The surface that this nanobody covers is a mostly helical, largely greasy patch, edged with charged and polar side chains where the helices give way to loops. It belongs to the DUF4142 domain-containing protein from Pseudohongiella acticola. Every structure and every outcome described here is computed, not measured.

Target sequence: MEDDDMSKDTIDAKDFVEKASAKGIAEIETARMALEEGGPSVVAFARMMIADHTEANDELKAIARRANLEIADDATLMDQAKAMILSVRSGESFDEAYIKNQINAHEQTTNLFERASHSEIPEISAFARQKLPKLHEHLHMANELKARQDASSAH

Starting nanobody, the first incumbent: QVQLQESGGGLVQPGGSLRLSCAASGFTLIIRIMGWFRQAPGKEREFVAASITSDGSTNYADSVKGRFTISTDNAKNTVYLQMNSLNSGDTAVYYCAALAKRPGTSFFRGGRIYWGQGTQVTVSS

Structure prediction before any mutation:
């Protein structure tokens, strides 16, 4: 065992497909909330989240069908809880919570895809490697938005 | 349809404790998450604590961590909020909330947040 995360280096294909599709559902649907409630920079970020995660989930669905694996029907329960919390916020409070959630979610999804990039199943590892640069870009953008939010609150 | 009934609110001195209860009923829906929110006058409703019904895992607002504990009694379909070390900033109407969905639907398309009527907690200095 390498540290306190027992599955850090590997993930089986079934587990990856379930977790990745659930994460994609949460990303798409919370971004739809942000289109309704967010300020301009959050809305622009949310449009990108919808576009890129829809594309990724459609590709993942095709991979799952070929491999006879099941995609998730819903976001994870923790992501559903976060959406419940997010749904009662508005204005700047919404923007701050949404971006904080996005940083956390993309850290988790990046970790998941990094593990999948070592999969023995070629379609899984190729998919993960293909999507990682975009996931890193998303995380960078979310951190930039967070920094702007923090600077505005300090003034 | 999920119906939620809170109880246990009241007046308490700073440093005191209260235990809120929320009994859930209603009956064609799957309740996935139960939690507590609060709303002070002139402020927006804010998250306090949540518990995932399937595994009991919990999440807390930073302002209440270490002072509040959410728990459940599955036999009674009831969620509790134990509030310790109360201070004037905890004065609010506390709302029970449930995240529920119809069987066979996705949460984001078929799920809803159901709210109780609220119970007043007042911490008088």

Numbering runs sequentially along each chain as shown. On the target, L77, M78, Q80, A81, M84, I85 and V88 form the central strip, I25, A26 and E29 lie on a neighboring helix, and D74, R89 and S90 sit in loops. In the starting model, the binder's I52 (CDR2) rests on target L77 and M78, its L99 (CDR3) on Q80 and M84, and its F108 (CDR3) reaches the I25 to T30 helix. Framework residues F37, F47 and W115 cover I85 and V88, while E44 hydrogen-bonds to S93.

The first trial makes the edit I52->L in CDR2. Affinity of the binder for the target following I52->L, with the incumbent as reference, is predicted to decrease. I52 sits against target L77 and M78, and leucine is just as greasy and the same size, differing only in where it branches. The model of the variant is too uncertain to show what L52 touches, so the contacts cannot explain the result. The starting design remains the incumbent.

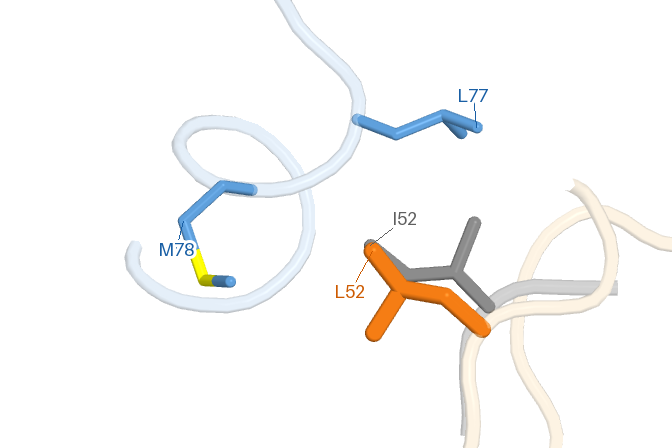
Close-up of I52->L with target residues L77 and M78; the old side chain is gray, the new one orange and the target's residues blue. Only one of the repeated predictions is pictured each time, with dashes for its possible hydrogen bonds; some don't hold up in repeat predictions, and the text doesn't count them.

The next trial makes the edit A50->M, also in CDR2. In our computational screen, A50->M is predicted to strengthen binding by a large margin. A50 has no steady contact with the target, whereas M50 lies against target A81 and I85. A likely reason is that the long, nonpolar methionine fills space that alanine leaves empty. Elsewhere, E44 now meets R89 and the backbone of S90, and the binder's K101 forms a salt bridge with D74. M50 is carried forward in the new incumbent.

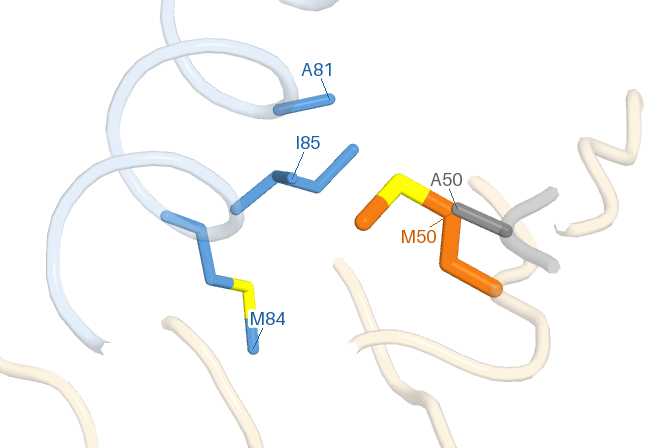
Close-up of A50->M with target residues A81, M84 and I85.

The following trial makes the edit L99->F in CDR3. It seems that the L99->F variant binds the target more strongly than the incumbent, a plain predicted gain. L99 rests on target M84 alone in the incumbent; F99 covers A81, M84 and I85. The larger nonpolar ring probably buries more of this strip. M50 shifts from I85 to M78, F107 gains L77 and M84, and the K101 salt bridge with D74 disappears, so the gain does not depend on that bridge. F99 joins M50 in the incumbent.

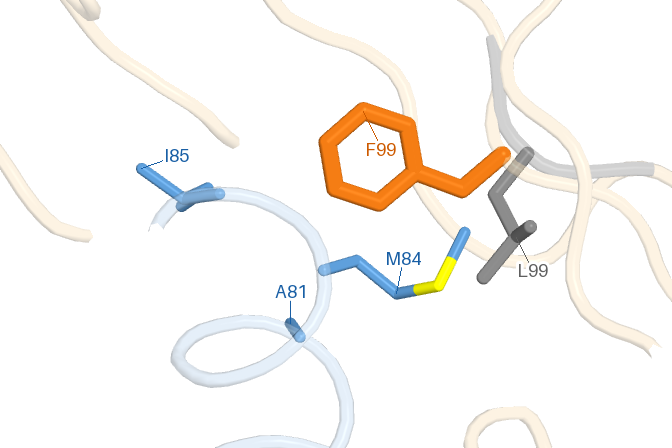
Close-up of L99->F with target residues A81, M84 and I85.

This trial combines S57->V and N59->Q in CDR2 with F108->Y and G111->K in CDR3. The four-edit change seems to hurt, with a large predicted loss. F108 sits on target E29, A75, Q80 and A83; Y108 keeps E29, adds I25 and loses the other three. Q59 settles on M78, V57 grazes M78 as S57 did, and K111 loses the slight touch that G111 had on M84. Tyrosine's added polarity may suit the greasy part of this site poorly, but the edits came together and none can be singled out. The incumbent stays.

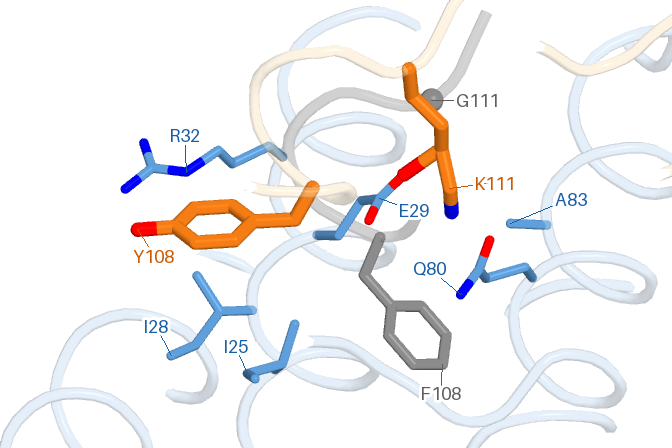
Close-up of F108->Y and G111->K with target residues I25, I28, E29, R32, Q80 and A83.

Here the edits are I52->T and S57->I in CDR2, with S106->L and F107->Y in CDR3. Affinity of the binder for the target following these edits, with the incumbent as reference, is predicted to decrease greatly. T52 keeps target L77 but loses M78. L106 gives up the hydrogen bond that S106 makes to D74, and Y107 keeps only Q80, where F107 also covers L77 and M84 and hydrogen-bonds to Q80 through its backbone. Lost greasy contact is a plausible cause, though the shares of the four edits are unknown. The incumbent is unchanged.

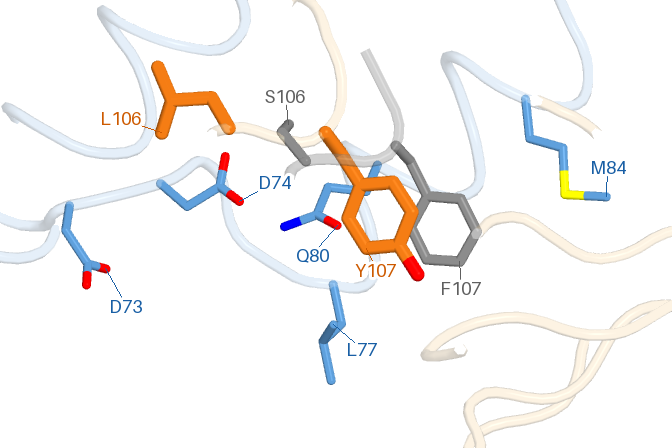
Close-up of F107->Y and S106->L with target residues D73, D74, L77, Q80 and M84.

The next trial makes the single edit M50->A, restoring the starting residue in CDR2. In our computational screen, M50->A is predicted to weaken binding by a large margin. M50 packs against target M78 and A81, and A50 has no steady contact. Alanine is probably too short to fill the space. F99 also loses I85, and E44 loses R89. New contacts from I33 to Q80 and F108 to I25 do not make up the difference. M50 stays in the incumbent.

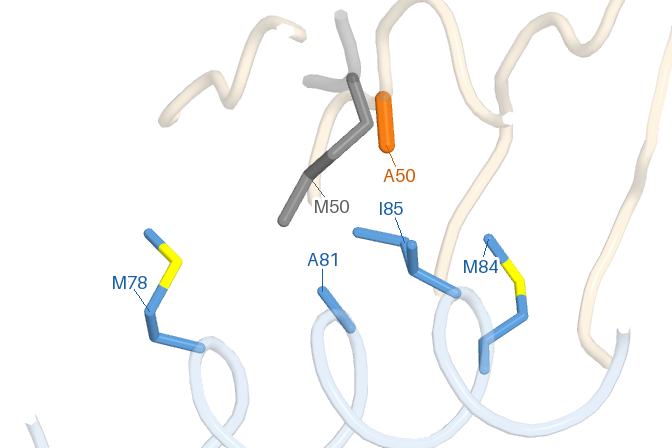
Close-up of M50->A with target residues M78, A81, M84 and I85.

This trial joins T53->K in CDR2 to F108->G, R109->Y and R112->K in CDR3. It seems that the four-edit variant binds the target far less strongly than the incumbent, as modelled. G108 merely grazes target E29, and Y109 touches E29 without the salt bridge that R109 makes there. K53 and K112 find no steady contact. Removing a large ring and a charge pair would be expected to cost affinity, but the whole binder also shifts on the target, so the causes cannot be separated. The incumbent stays.

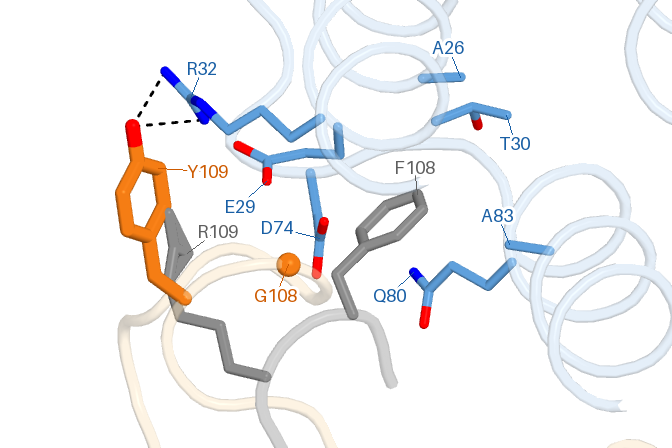
Close-up of F108->G and R109->Y with target residues A26, E29, T30, R32, D74, Q80 and A83.

The edits now are S57->L and T58->D in CDR2, with G111->L and R112->K in CDR3. The four-edit change seems to hurt, and the predicted loss is large. L111 gains a firm contact with target M84 that G111 lacks, while L57 only grazes M78, and D58 and K112 touch nothing steadily. F99 loses I85, and S106 loses its hydrogen bond to D74. One added greasy contact may not repay those losses, but the contacts do not say which edit is responsible. The incumbent is unchanged.

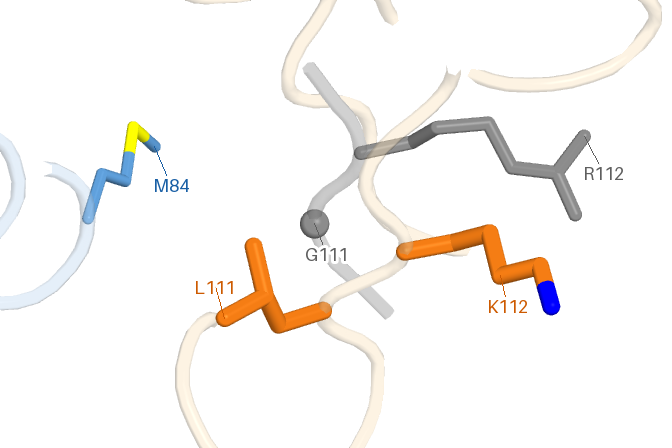
Close-up of G111->L and R112->K with target residue M84.

This trial brings together S57->I and N59->W in CDR2 and S106->Q and F107->Y in CDR3. Affinity of the binder for the target following these edits, with the incumbent as reference, is predicted to decrease, plainly but not drastically. W59 spreads over target M78, A81 and I85, where N59 makes only slight contact. Yet Q106 loses the hydrogen bond to D74, Y107 loses every steady contact F107 had, and M50 leaves M78. The broad tryptophan may displace its neighbors, though this is only an inference from a joint change. The incumbent stays.

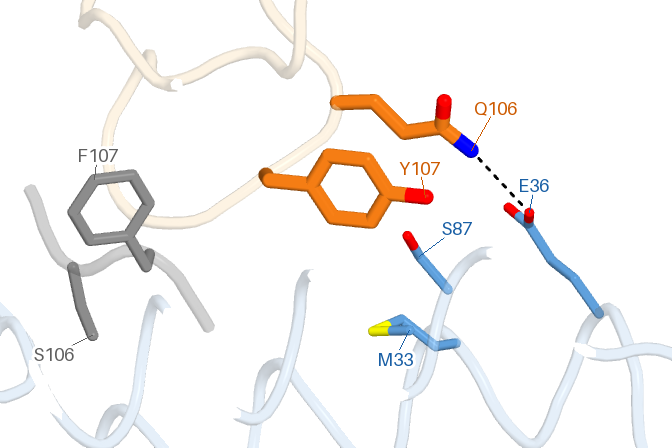
Close-up of F107->Y and S106->Q with target residues M33, E36 and S87.

The next four edits are N59->P in CDR2 and F107->I, F108->K and G111->F in CDR3. In our computational screen, this combination is predicted to weaken binding by a large margin. K108 leaves the greasy contacts of F108 for a salt bridge with target E36, I107 moves to E29 and A83, F111 packs against M84, and P59 touches nothing steadily. A charged lysine probably replaces the lost ring contacts poorly, but the binder shifts as a whole and the edits cannot be told apart. The incumbent is unchanged.

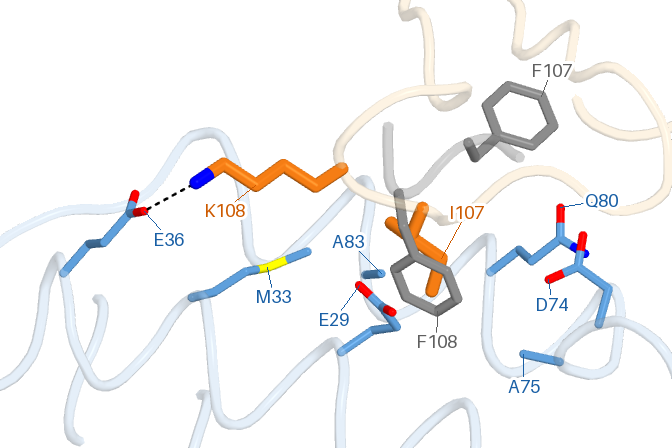
Close-up of F108->K and F107->I with target residues E29, M33, E36, D74, A75, Q80 and A83.

I52->L is now tried again, this time on the incumbent carrying M50 and F99. It seems that the I52->L variant binds the target about as strongly as the incumbent, according to the prediction. L52 rests on target L77 and M78, exactly as I52 does, which fits two nonpolar side chains of equal size. M50 also gains I85, with no clear benefit. The edit is not carried forward, and I52 remains.

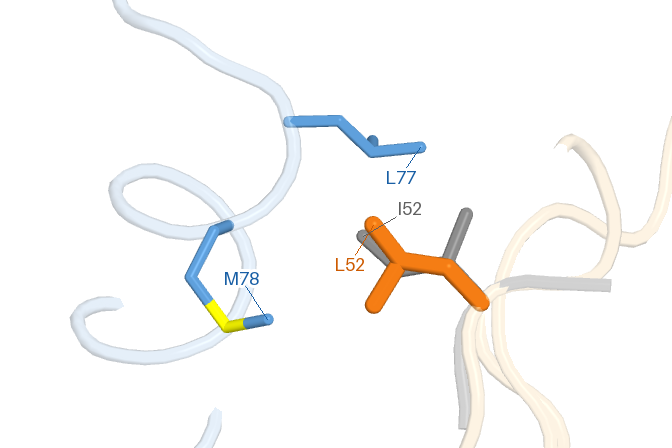
Close-up of I52->L with target residues L77 and M78.

This trial makes the single edit F108->L in CDR3. The F108->L change seems to hurt, with a large predicted loss. L108 keeps target E29 and A83 but gives up A75 and Q80, and the neighboring F107 loses L77. Leucine is nonpolar too, so the likely shortfall is the size and breadth of the aromatic ring. F108 stays in the incumbent.

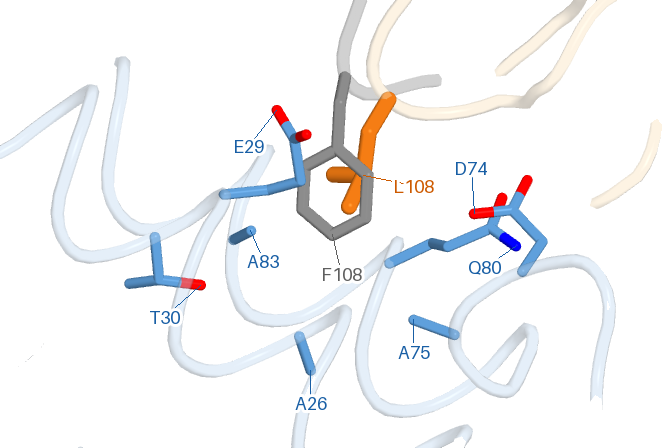
Close-up of F108->L with target residues A26, E29, T30, D74, A75, Q80 and A83.

Next comes the single edit R112->E, late in CDR3. Affinity of the binder for the target following R112->E, with the incumbent as reference, is predicted to be maintained. Both R112 and E112 only graze target M84, so reversing the charge probably matters little at this margin. E44 loses its hydrogen bond to the backbone of S90, without a visible penalty. The incumbent keeps R112.

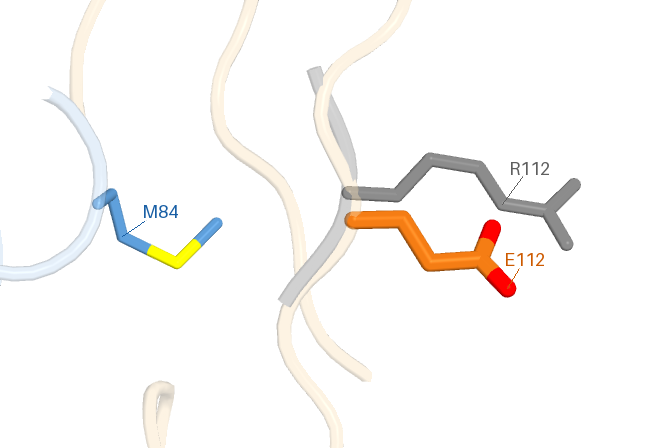
Close-up of R112->E with target residue M84.

This trial combines S57->N in CDR2 with F99->A, F108->Q and G111->V in CDR3. In our computational screen, the combination is predicted to weaken binding by a large margin. A99 barely meets target M84, where F99 covers A81, M84 and I85. Q108 keeps only a contact with I25, N57 has none, and V111 grazes Q80. Losing two large aromatic rings is a reasonable explanation, but the binder also shifts, and the edits share the result. The incumbent stays.

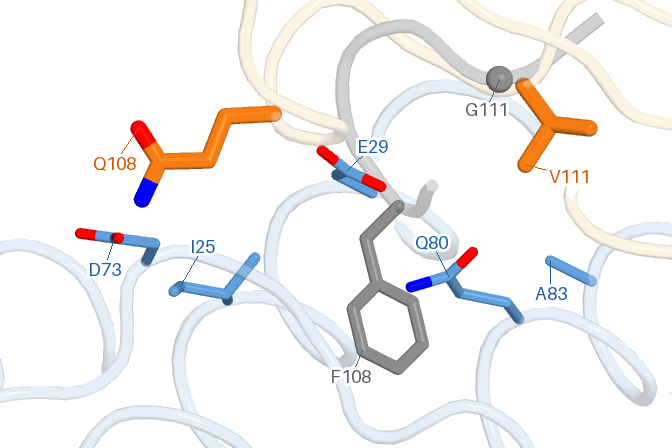
Close-up of F108->Q and G111->V with target residues I25, E29, D73, Q80 and A83.

The single edit here is F107->K in CDR3. It seems that the F107->K variant binds the target far less strongly than the incumbent, as predicted. F107 covers target L77, Q80 and M84 and makes a backbone hydrogen bond to Q80; K107 loses all of this and only grazes D74. A charged side chain is probably a poor substitute in this greasy spot. A regained salt bridge between K101 and D74 does not rescue the variant. F107 stays in the incumbent.

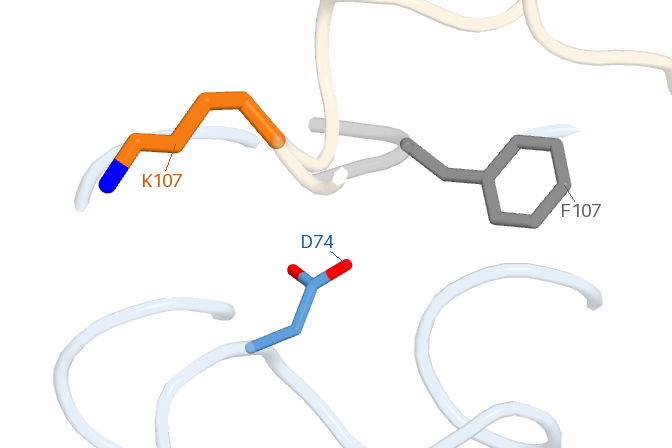
Close-up of F107->K with target residue D74.

The next trial joins R32->P in CDR1 and S57->L in CDR2 to S106->P and F107->I in CDR3. The four-edit change seems to help, a plain predicted gain. P32 still rests on target L77, and L57 still only grazes M78. P106 packs against D74 in place of the serine's hydrogen bond. I107 gives up L77 but keeps Q80, M84 and the backbone hydrogen bond to Q80. M50 now also reaches I85, N59 settles on M78, and F108 loses A83 but gains a backbone hydrogen bond to Q80. More nonpolar side chains may suit this patch, though no single edit can claim the gain. All four are carried forward with M50 and F99.

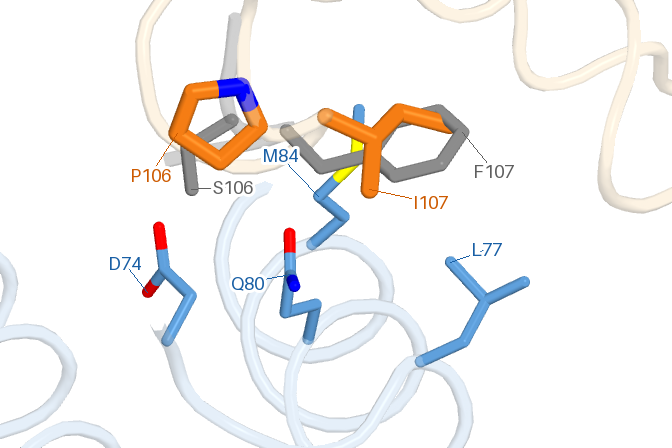
Close-up of F107->I and S106->P with target residues D74, L77, Q80 and M84.

On this incumbent, the edits are M50->A in CDR2 and P106->S, F108->L and R109->S in CDR3. Affinity of the binder for the target following these edits, with the incumbent as reference, is predicted to decrease greatly. A50 loses target M78, A81 and I85; L108 keeps E29 and Q80 but not A75; and S109 loses the salt bridges R109 makes with E29 and D74. S106 regains its hydrogen bond to D74. Lost greasy contact and lost charge pairing both plausibly contribute, in unknown shares. The incumbent is unchanged.

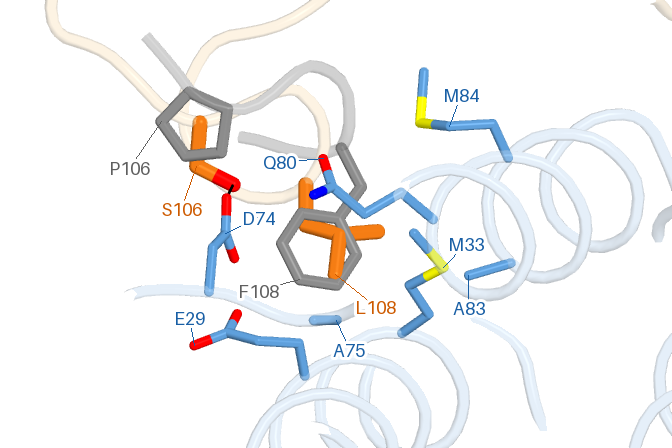
Close-up of F108->L and P106->S with target residues E29, M33, D74, A75, Q80, A83 and M84.

This trial makes M50->A and L57->T in CDR2 with P106->S and R109->E in CDR3. In our computational screen, the combination is predicted to weaken binding by a large margin. A50 again has no steady contact, T57 grazes target M78 as L57 does, and S106 hydrogen-bonds to D74. E109 loses both salt bridges, and its negative charge is probably unwelcome near the acidic E29 and D74. F108 gains M33 and A83 but loses its backbone hydrogen bond to Q80. The edits cannot be separated, and none is carried forward.

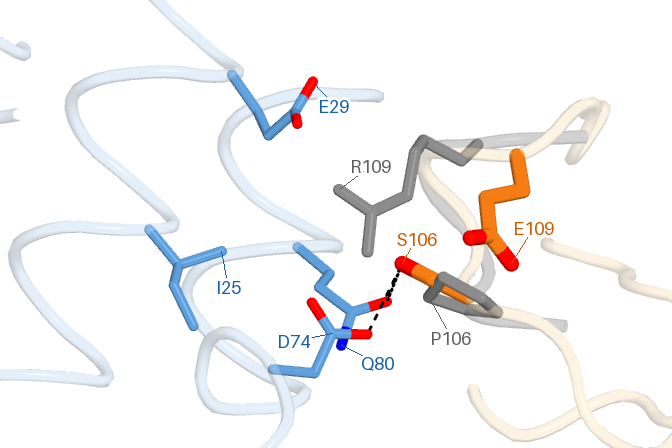
Close-up of P106->S and R109->E with target residues I25, E29, D74 and Q80.

The overall best design is therefore the incumbent carrying R32->P, A50->M, S57->L, L99->F, S106->P and F107->I, with a predicted affinity far above that of the starting nanobody.

Best design: QVQLQESGGGLVQPGGSLRLSCAASGFTLIIPIMGWFRQAPGKEREFVAMSITSDGLTNYADSVKGRFTISTDNAKNTVYLQMNSLNSGDTAVYYCAAFAKRPGTPIFRGGRIYWGQGTQVTVSS

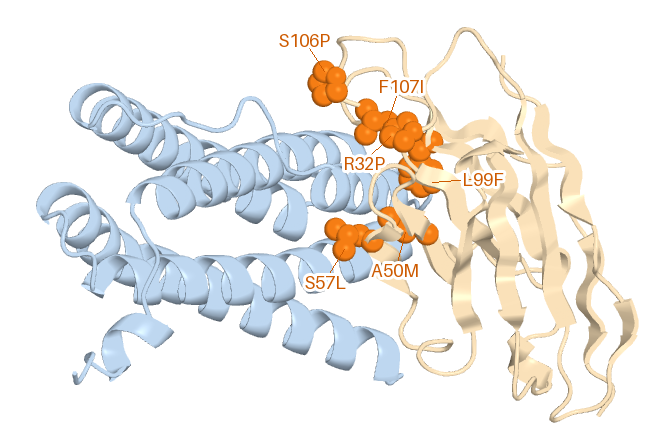
The whole complex of the best design, with the target pale blue, the binder pale orange and the side chains that differ from the start shown as orange spheres.

What this target wants, as far as the predictions show, is a broad nonpolar surface over L77, M78, A81, M84 and I85, framed by well-placed charges. Position 50 has the clearest case: a long, greasy methionine is favored, and alanine costs much, both when it is the only difference. Position 99 favors phenylalanine over leucine. Position 108 favors phenylalanine too; leucine alone is costly, and tyrosine, glycine, lysine and glutamine appear only in losing combinations.

Position 107 favors a nonpolar side chain. Lysine alone is costly, while isoleucine belongs to one winning and one losing set, so its own value is unsettled. Position 52 suits isoleucine, with leucine an equal on the improved binder though not on the original. The proline at 32 and the proline at 106 are backed only as parts of a winning group.

At the rim, arginine at 109 faces the acidic E29 and D74, and its replacements by tyrosine, serine and glutamate all fall in losing groups, so keeping the positive charge is the cautious choice. E44, near R89, S90 and S93, and D62, paired with K100, are untested but look worth keeping. Position 112 tolerates a reversed charge, and position 57 only brushes the target whatever it carries. The predictions advise against shrinking the side chains at 50 and 108, placing a charge at 107, or expecting one new contact to repay the loss of several.